Q: The target is an MPN domain-containing protein from Sphingomonas: MTAALKERVSDRQSIHDWKTLADYLRCVIGHSTAEHFRVLYMDSGNKLIADETLAIGTYDSVEVFPREVLSKALLCGAAAIVLAHNHPSGNAEPSIADVRMTRRIMALAKELNIDVHDHIIVTRQGQSSLRTLGLMRP

The starting nanobody, numbered sequentially like the target, is: QLQLVESGGGLVQAGGSLRLSCTASGSTYDMGWFRQGPGKEREFVAYIAREDGATYYADSVKGRFTISRDNAKNTLYLQMNSLKSEDTAVYYCAADKSPDSIEDVWGKGTRVTVSS

Modelled complex:
């Protein structure tokens, strides 16, 4: 299941098929009892070029360093990224800290001409998208 | 320890207005309002950034609710107009302490009941 979902994302379906992307993320981090922060790195054609868990935190938090996110984007040649993490609590709503971290990453990414497509929060049973919630407006 | 105390909740008729306040015991950074309706999960309502004052709203409240803050008083506000029965909830204030915070600080909530 996970490998098949990763292949569908890699075949440039990721932006137009958020459900497939969310299903993939739920499979890889959605059942964890700690928060995992994961980044999907994509080329200019939206093909997946790297997929990494950058941080693992506690039941209700994870520390993310925007510098680390963007440095890996530069090293692998990413033109775009998707941010993701899970909430072990089962509530997919973003926290204030989630929104602030996303805004910081977006500001740095803009200076580097790297697009931040979305920040997806997954749980065991659901997901949310900060872009859909209107929390990623410039 | 930073503490957040909400106030201003109460009973109001549909179409009415309320103004919620959240007073922080110390300095805060970004702040927001969340709510939990009967039998529902807690949901995002509004957010305000400290540095540039940017605001964001849930679609369900856009145009009716206005978030603002007074940094000199360490106080966050939510002006709620054109209230609907669906707005009935316990409203929570949340904040981070600094640009590097990884955990939110939460208030205990204030109850808003909108009657028909």
């Amino acid at each position: 299941m996970t490998a098949a979902l990763k292949e569908r994302v890699s075949d440039r379906q990721s932006i137009h098929d958020w459900k497939t992307l969310a299903d993939y993320l739920r499979c890889v981090i959605g059942h964890s009892t700690a928060e995992h922060f994961r980044v999907l790195y994509m080329d200019s054609g939206n093909k997946l070029i790297a997929d990494e868990t950058l941080a693992i935190g506690t039941y209700d938090s994870v520390e993310v360093f925007p510098r680390e996110v963007l440095s890996k984007a530069l090293l692998c040649g990413a033109a775009a990224i998707v941010l993701a993490h899970n909430h072990p609590s089962g509530n997919a709503e973003p926290s204030i800290a989630d929104v602030r971290m996303t805004r910081r990453i977006m500001a740095l990414a803009k200076e580097l001409n790297i697009d931040v497509h979305d920040h997806i929060i997954v749980t065991r049973q659901g997901q949310s998208s900060l872009r859909t919630l209107g929390l990623m407006r410039p | 320890q930073l503490q957040l105390v909400e106030s201003g909740g109460g009973l109001v008729q549909a179409g009415g207005s309320l103004r919620l306040s959240c007073t922080a015991s110390g300095s805060t950074y970004d702040m927001g309002w969340f709510r939990q309706g009967p039998g529902k999960e807690r949901e995002f309502v509004a957010y305000i950034a400290r540095e540039d004052g940017a605001t964001y709203y849930a679609d369900s409240v856009k145009g009716r609710f206005t978030i603002s803050r007074d940094n000199a008083k360490n106080t966050l506000y939510l002006q709620m107009n054109s209230l609907k029965s669906e707005d009935t909830a316990v409203y929570y204030c949340a904040a981070d302490k600094s640009p590097d915070s990884i955990e939110d600080v939460w208030g205990k909530g204030t109850r808003v009941t909108v009657s028909s």

A: Every structure and binding effect discussed here is predicted by computation, not measured at the bench.

Q: What does D96N do in the binder?

A: D96 only grazes the target's helical residues I96, A97 and R100. The substitution is predicted to improve binding greatly, and it enters the working design. N96 rests against target I96. That small contact change hardly explains so large a gain, but a neutral amide may be easier to bury there than a carboxylate.

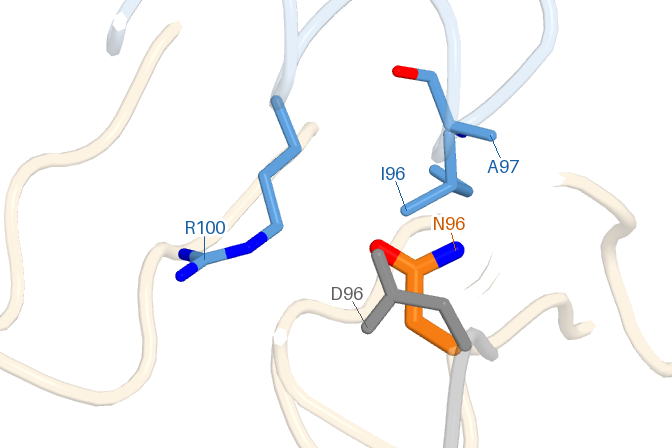
Binder D96N, with the old side chain gray, the new one orange, and target I96, A97 and R100 blue. Throughout, dashed lines are the polar contacts of just the one model drawn; the description keeps to bonds found in a majority of the models.

Q: What about Y56D?

A: Binder Y56 lies against target R103, L135 and R137, and hydrogen-bonds to R103 and the R137 backbone. Aspartate is expected to hurt badly, so tyrosine stays. D56 forms salt bridges with both arginines and still touches L135, but binder D52 loses its bridge to R103, and binder N96 leaves target I96. The new charge pairs apparently cannot make up for the ring.

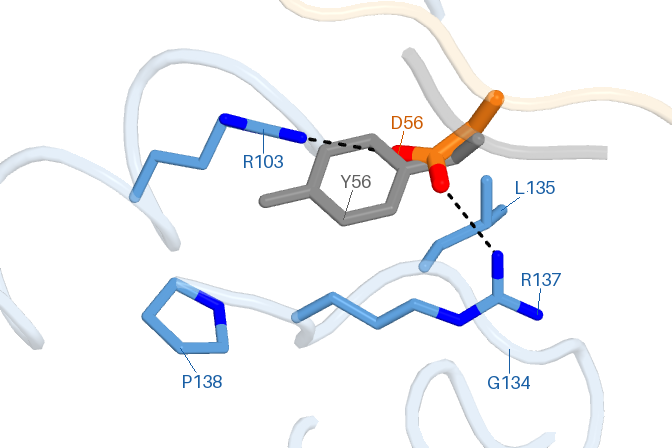
Binder Y56D beside target R103, L135 and R137.

Q: And the longer acid, Y56E?

A: This removes the same tyrosine contacts with target R103, L135 and R137. The design is far less likely to bind, by the model, and is set aside. E56 touches target G134, L135 and R137, with a salt bridge to the last, but misses R103. Extra length does not seem to make an acid suitable here.

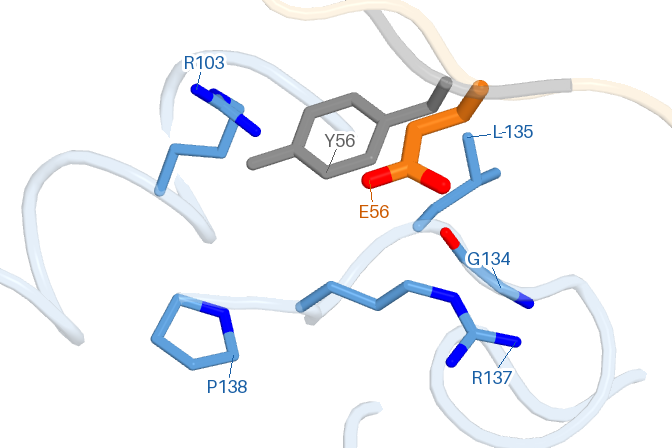
Binder Y56E with target R103, G134, L135 and R137.

Q: How does E103S fare?

A: Binder E103 sits near another negative charge, target D60. Serine is predicted to be advantageous and joins D96N in the working design. S103 only brushes target S61 and A97, so the benefit probably comes from relieving repulsion.

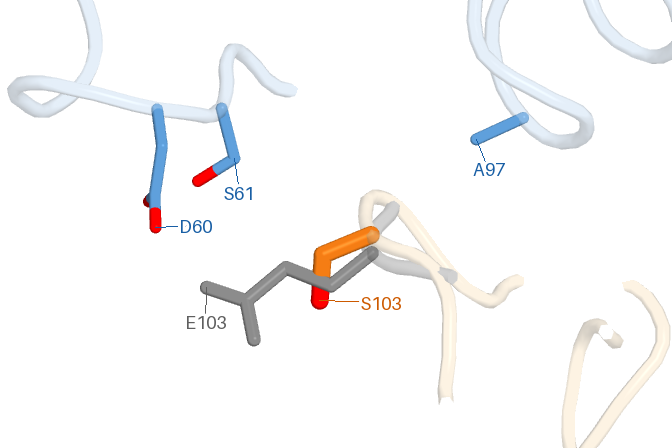
Binder E103S near target D60, S61 and A97.

Q: What happens with R50Y?

A: Binder R50 has no consistent contact with the target. Tyrosine is predicted to be tolerated, without a gain, and is not carried forward. Y50 just reaches target R100, while binder Y56 loses contact with target V99. Position 50 appears to contribute little with either side chain.

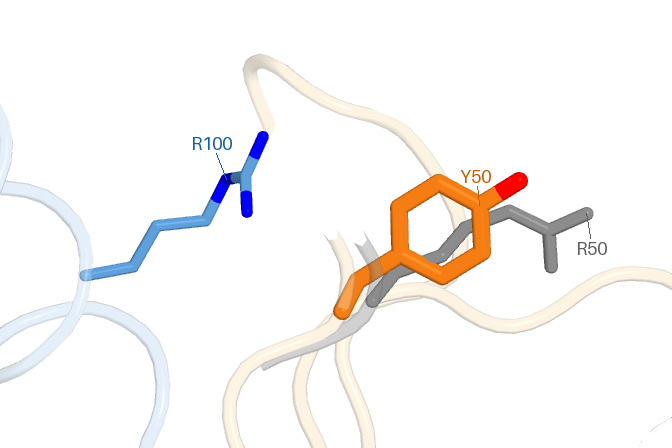
Binder R50Y and target R100.

Q: What about D104H?

A: Binder D104 sits against target S95 and I96 and hydrogen-bonds to the backbone of I96 and A97. Histidine is predicted to be highly damaging, so aspartate remains. No reliable bound arrangement emerges, leaving the new contacts unknown. A small carboxylate suits the exposed backbone NH groups at the start of a helix, and a bulkier, mostly neutral histidine plausibly cannot fill that role.

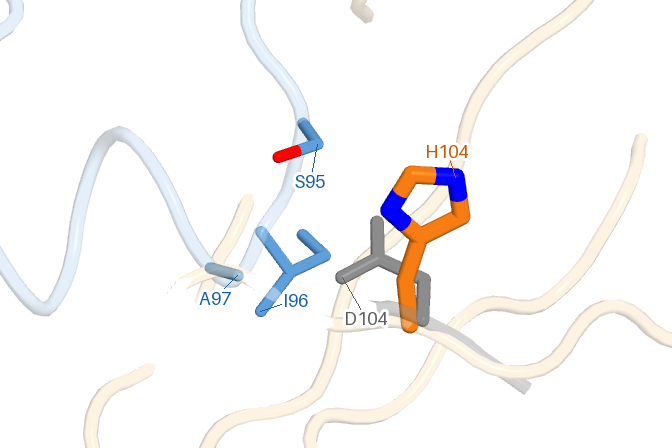
Binder D104H laid onto the earlier design's pose, with target S95, I96 and A97.

Q: What does a positive charge do, in Y56R?

A: In the working design, Y56 touches target V99 as well as R103, L135 and R137, and makes the same hydrogen bonds as before. Arginine is predicted to impair binding and is not kept. R56 holds on to L135 and hydrogen-bonds to the backbone of target R137 and P138, while binder Y47 gains a hydrogen bond to R103. However, R56 brings its charge close to that of R103, and this, with the missing ring, probably outweighs the gains.

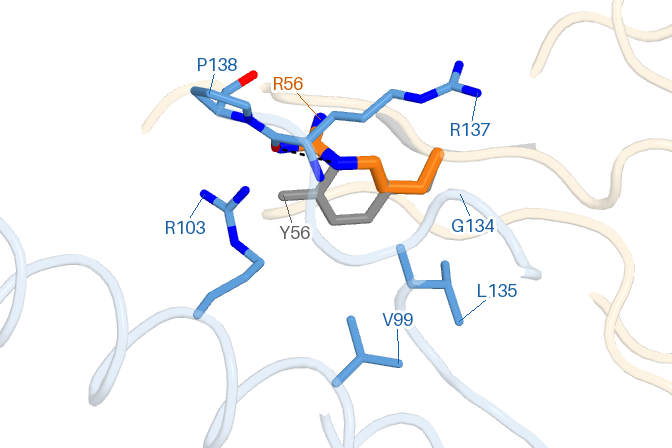
Binder Y56R among target V99, R103, L135, R137 and P138.

Q: How does Y47N compare?

A: Binder Y47 lies across target I96, V99 and R103, along one face of a helix. By the model, this design is much less likely to bind, and Y47 is retained. N47 touches I96 and hydrogen-bonds to R103 but no longer reaches V99. Binder Y56 also loses target V99, and binder N96 loses target I96, suggesting that the ring both covers the helix and supports nearby contacts.

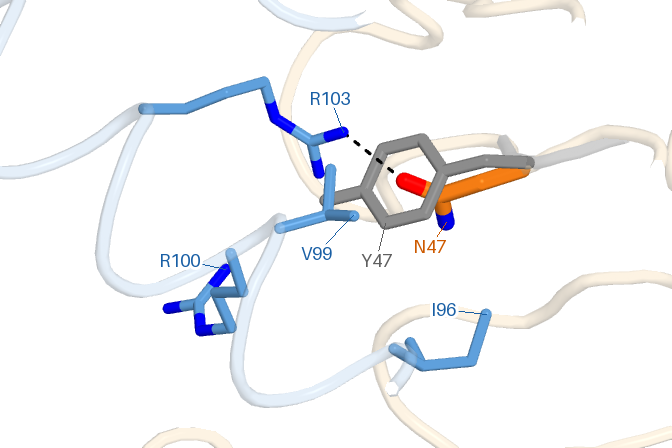
Binder Y47N facing target I96, V99, R100 and R103.

Q: What does Y56D do now that E103S is present?

A: It again replaces the ring, here spanning target V99, R103, L135 and R137. The substitution is predicted to impair binding severely, leaving the working design unchanged. D56 makes only a salt bridge to R103. Once more, binder D52 loses its own bridge and binder N96 loses target I96, so the acid may simply compete with D52 while giving up the packing.

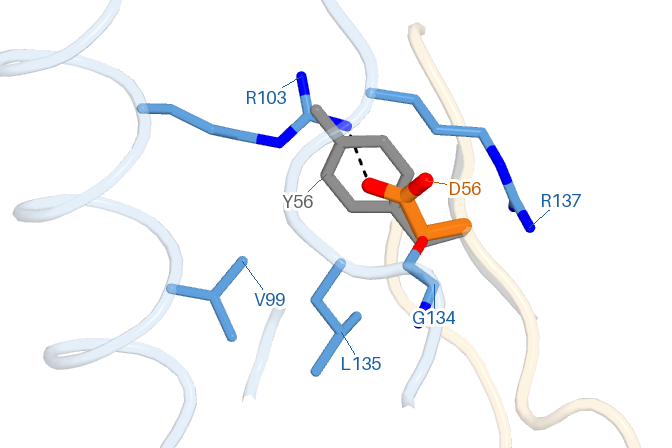
Binder Y56D with target V99, R103, L135 and R137.

Q: And a hydrophobic residue, Y56L?

A: The tyrosine supplies both packing, from target V99 across to R137, and hydrogen bonds. Leucine is expected to hurt, so Y56 stays. L56 touches only target L135, although binder D59 gains a salt bridge to target R137. Hydrophobic character alone seems insufficient without tyrosine's reach and hydroxyl.

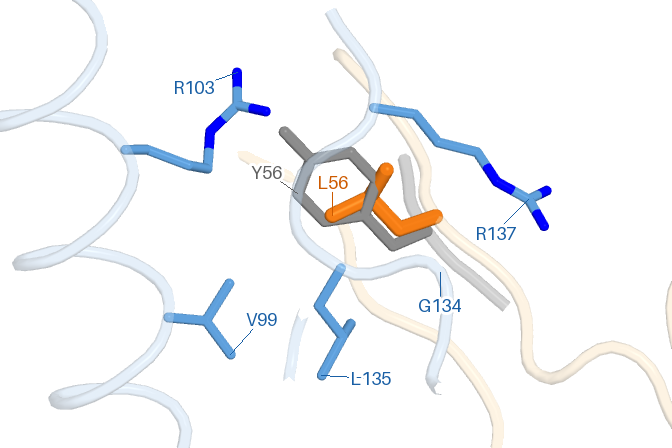
Binder Y56L alongside target V99, R103, L135 and R137.

Q: What about A49V?

A: Binder A49 makes only glancing contact with target R103. Predicted binding is about the same with valine, and alanine is kept. V49 is just as marginal a contact. Binder Y47 trades target R103 for L135, binder D52 loses its salt bridge, and binder Y56 loses target V99. The contacts do not explain why these losses cost so little.

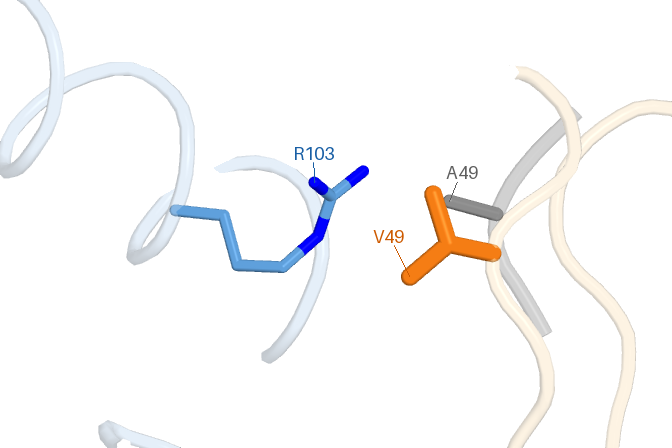
Binder A49V next to target R103.

Q: Does P99S change anything?

A: Binder P99 hydrogen-bonds through its backbone to target R100. Serine is expected neither to help nor to hurt, so proline remains. S99 makes the same bond, which presumably depends little on which of these side chains is present.

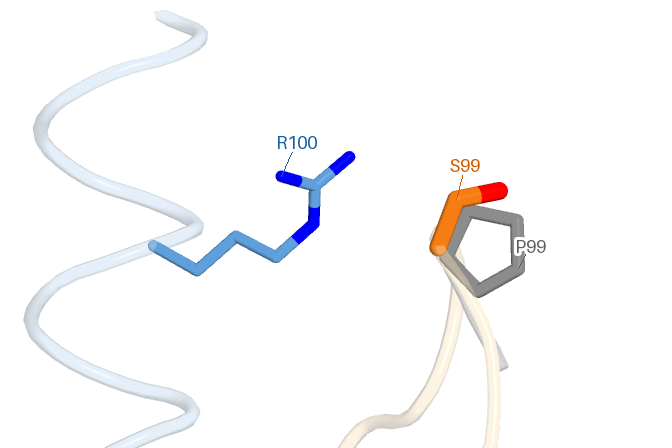
Binder P99S beside target R100.

Q: How about I102L?

A: Binder I102 rests on S61 and E63 in a target loop. Leucine is predicted to improve binding and is added to the working design. L102 nestles among target F37, V62, V64, H85 and M101, and its backbone pairs with that of V62. Binder D100 gains a similar backbone pairing with target V64, and the binder P99 backbone bonds to target R104. Binder N96 shifts from target I96 to A97, while binder D30 loses a salt bridge to target R100. Leucine branches farther from the backbone than isoleucine, which may let it enter this largely hydrophobic pocket and draw the loops together.

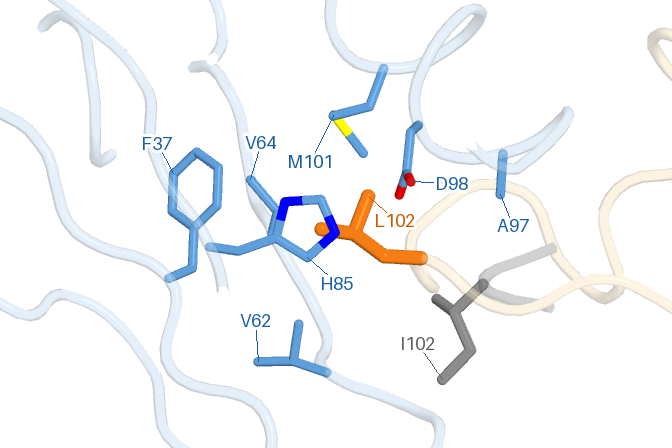
Binder I102L with target F37, V62, V64, H85 and M101.

Q: What does S101M do?

A: Binder S101 hydrogen-bonds to target S61. The design is about as likely to bind as before, by the model, and serine stays. M101 lies against target V62 and E63, but the hydrogen bond goes and binder D100 comes near the like-charged E63. These effects may cancel.

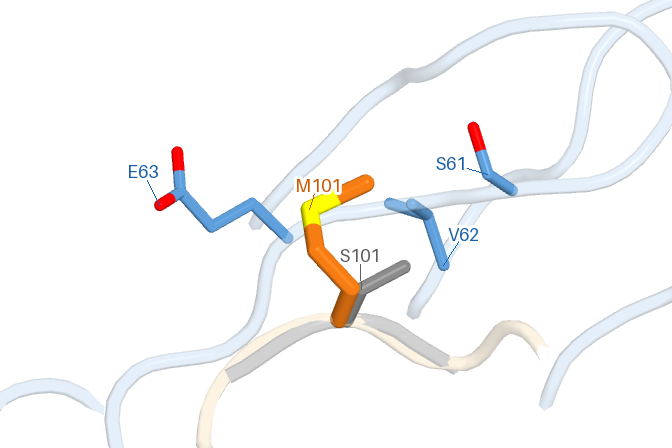
Binder S101M near target S61, V62 and E63.

Q: And L102Y?

A: Binder L102 occupies the pocket formed by target F37, V62, V64, H85 and M101. Tyrosine is predicted to be damaging, so leucine is retained. Y102 touches only target V62 and E63. Binder D100 loses its backbone bond to target V64 and its contact with F65, and binder N96 loses target A97, though binder D30 regains its salt bridge. The ring is probably too large or too polar for the pocket.

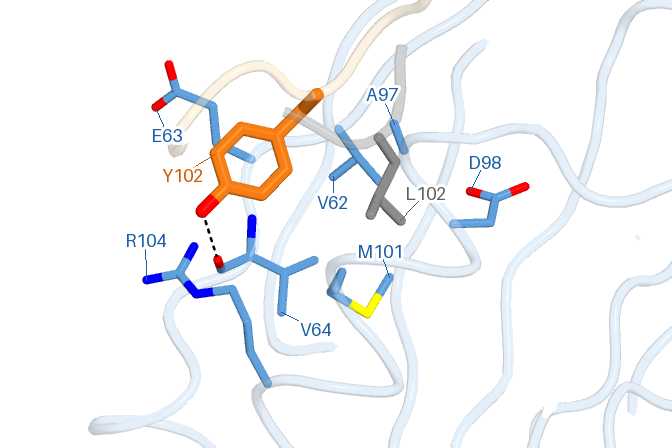
Binder L102Y among target V62, E63, V64 and M101.

Q: What happens with D100Y?

A: Binder D100 pairs backbones with target V64, touches F65 and forms a salt bridge with R104. Tyrosine is predicted to be tolerated but no better, and is not adopted. Y100 keeps the backbone bond and the F65 contact and adds target P66, which may offset the lost salt bridge.

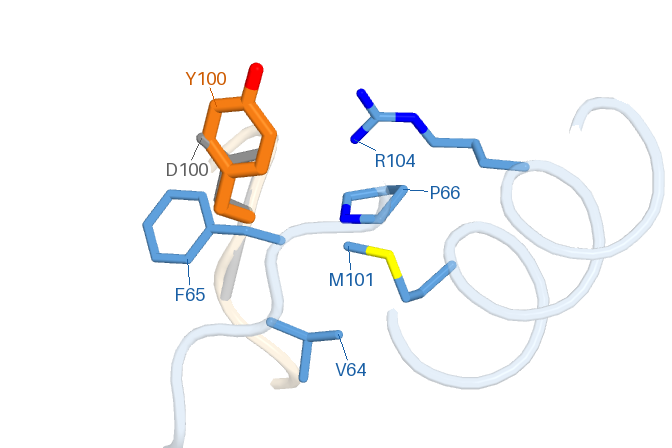
Binder D100Y with target V64, F65, P66 and R104.

Q: Which design ranks highest overall?

A: D96N/I102L/E103S, which by the model is far more likely to bind than the start and has a confidently predicted interface. Its sequence is: QLQLVESGGGLVQAGGSLRLSCTASGSTYDMGWFRQGPGKEREFVAYIAREDGATYYADSVKGRFTISRDNAKNTLYLQMNSLKSEDTAVYYCAANKSPDSLSDVWGKGTRVTVSS

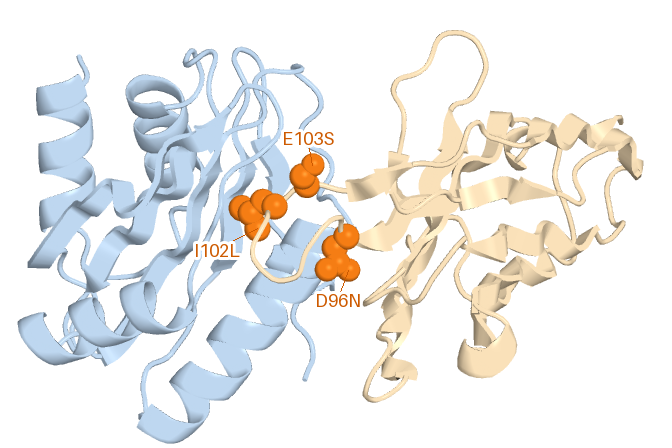
The final complex, with the target pale blue, the binder pale orange and the D96N/I102L/E103S side chains as orange spheres.

Q: What does this target want from a binder?

A: The predictions favor tyrosines at binder positions 47 and 56, covering target I96, V99, R103 and L135, with binder D52 pairing with R103. They favor aspartate at binder 104 to meet the backbone at the start of the target helix, and leucine at 102 to fill the pocket around target V62, V64 and M101. Neutral polar residues are preferred to acids at binder 96, beside the helix, and at 103, near target D60.

Binder positions 49, 50, 99, 100 and 101 each tolerate the one alternative considered, with the backbone bonds at 99 and 100 preserved. The predictions argue most strongly against an acid at 56, asparagine at 47 and histidine at 104, and also against arginine or leucine at 56 and tyrosine at 102. Although this target surface is rich in arginines, they do not favor trading the ring of binder Y56 for new salt bridges.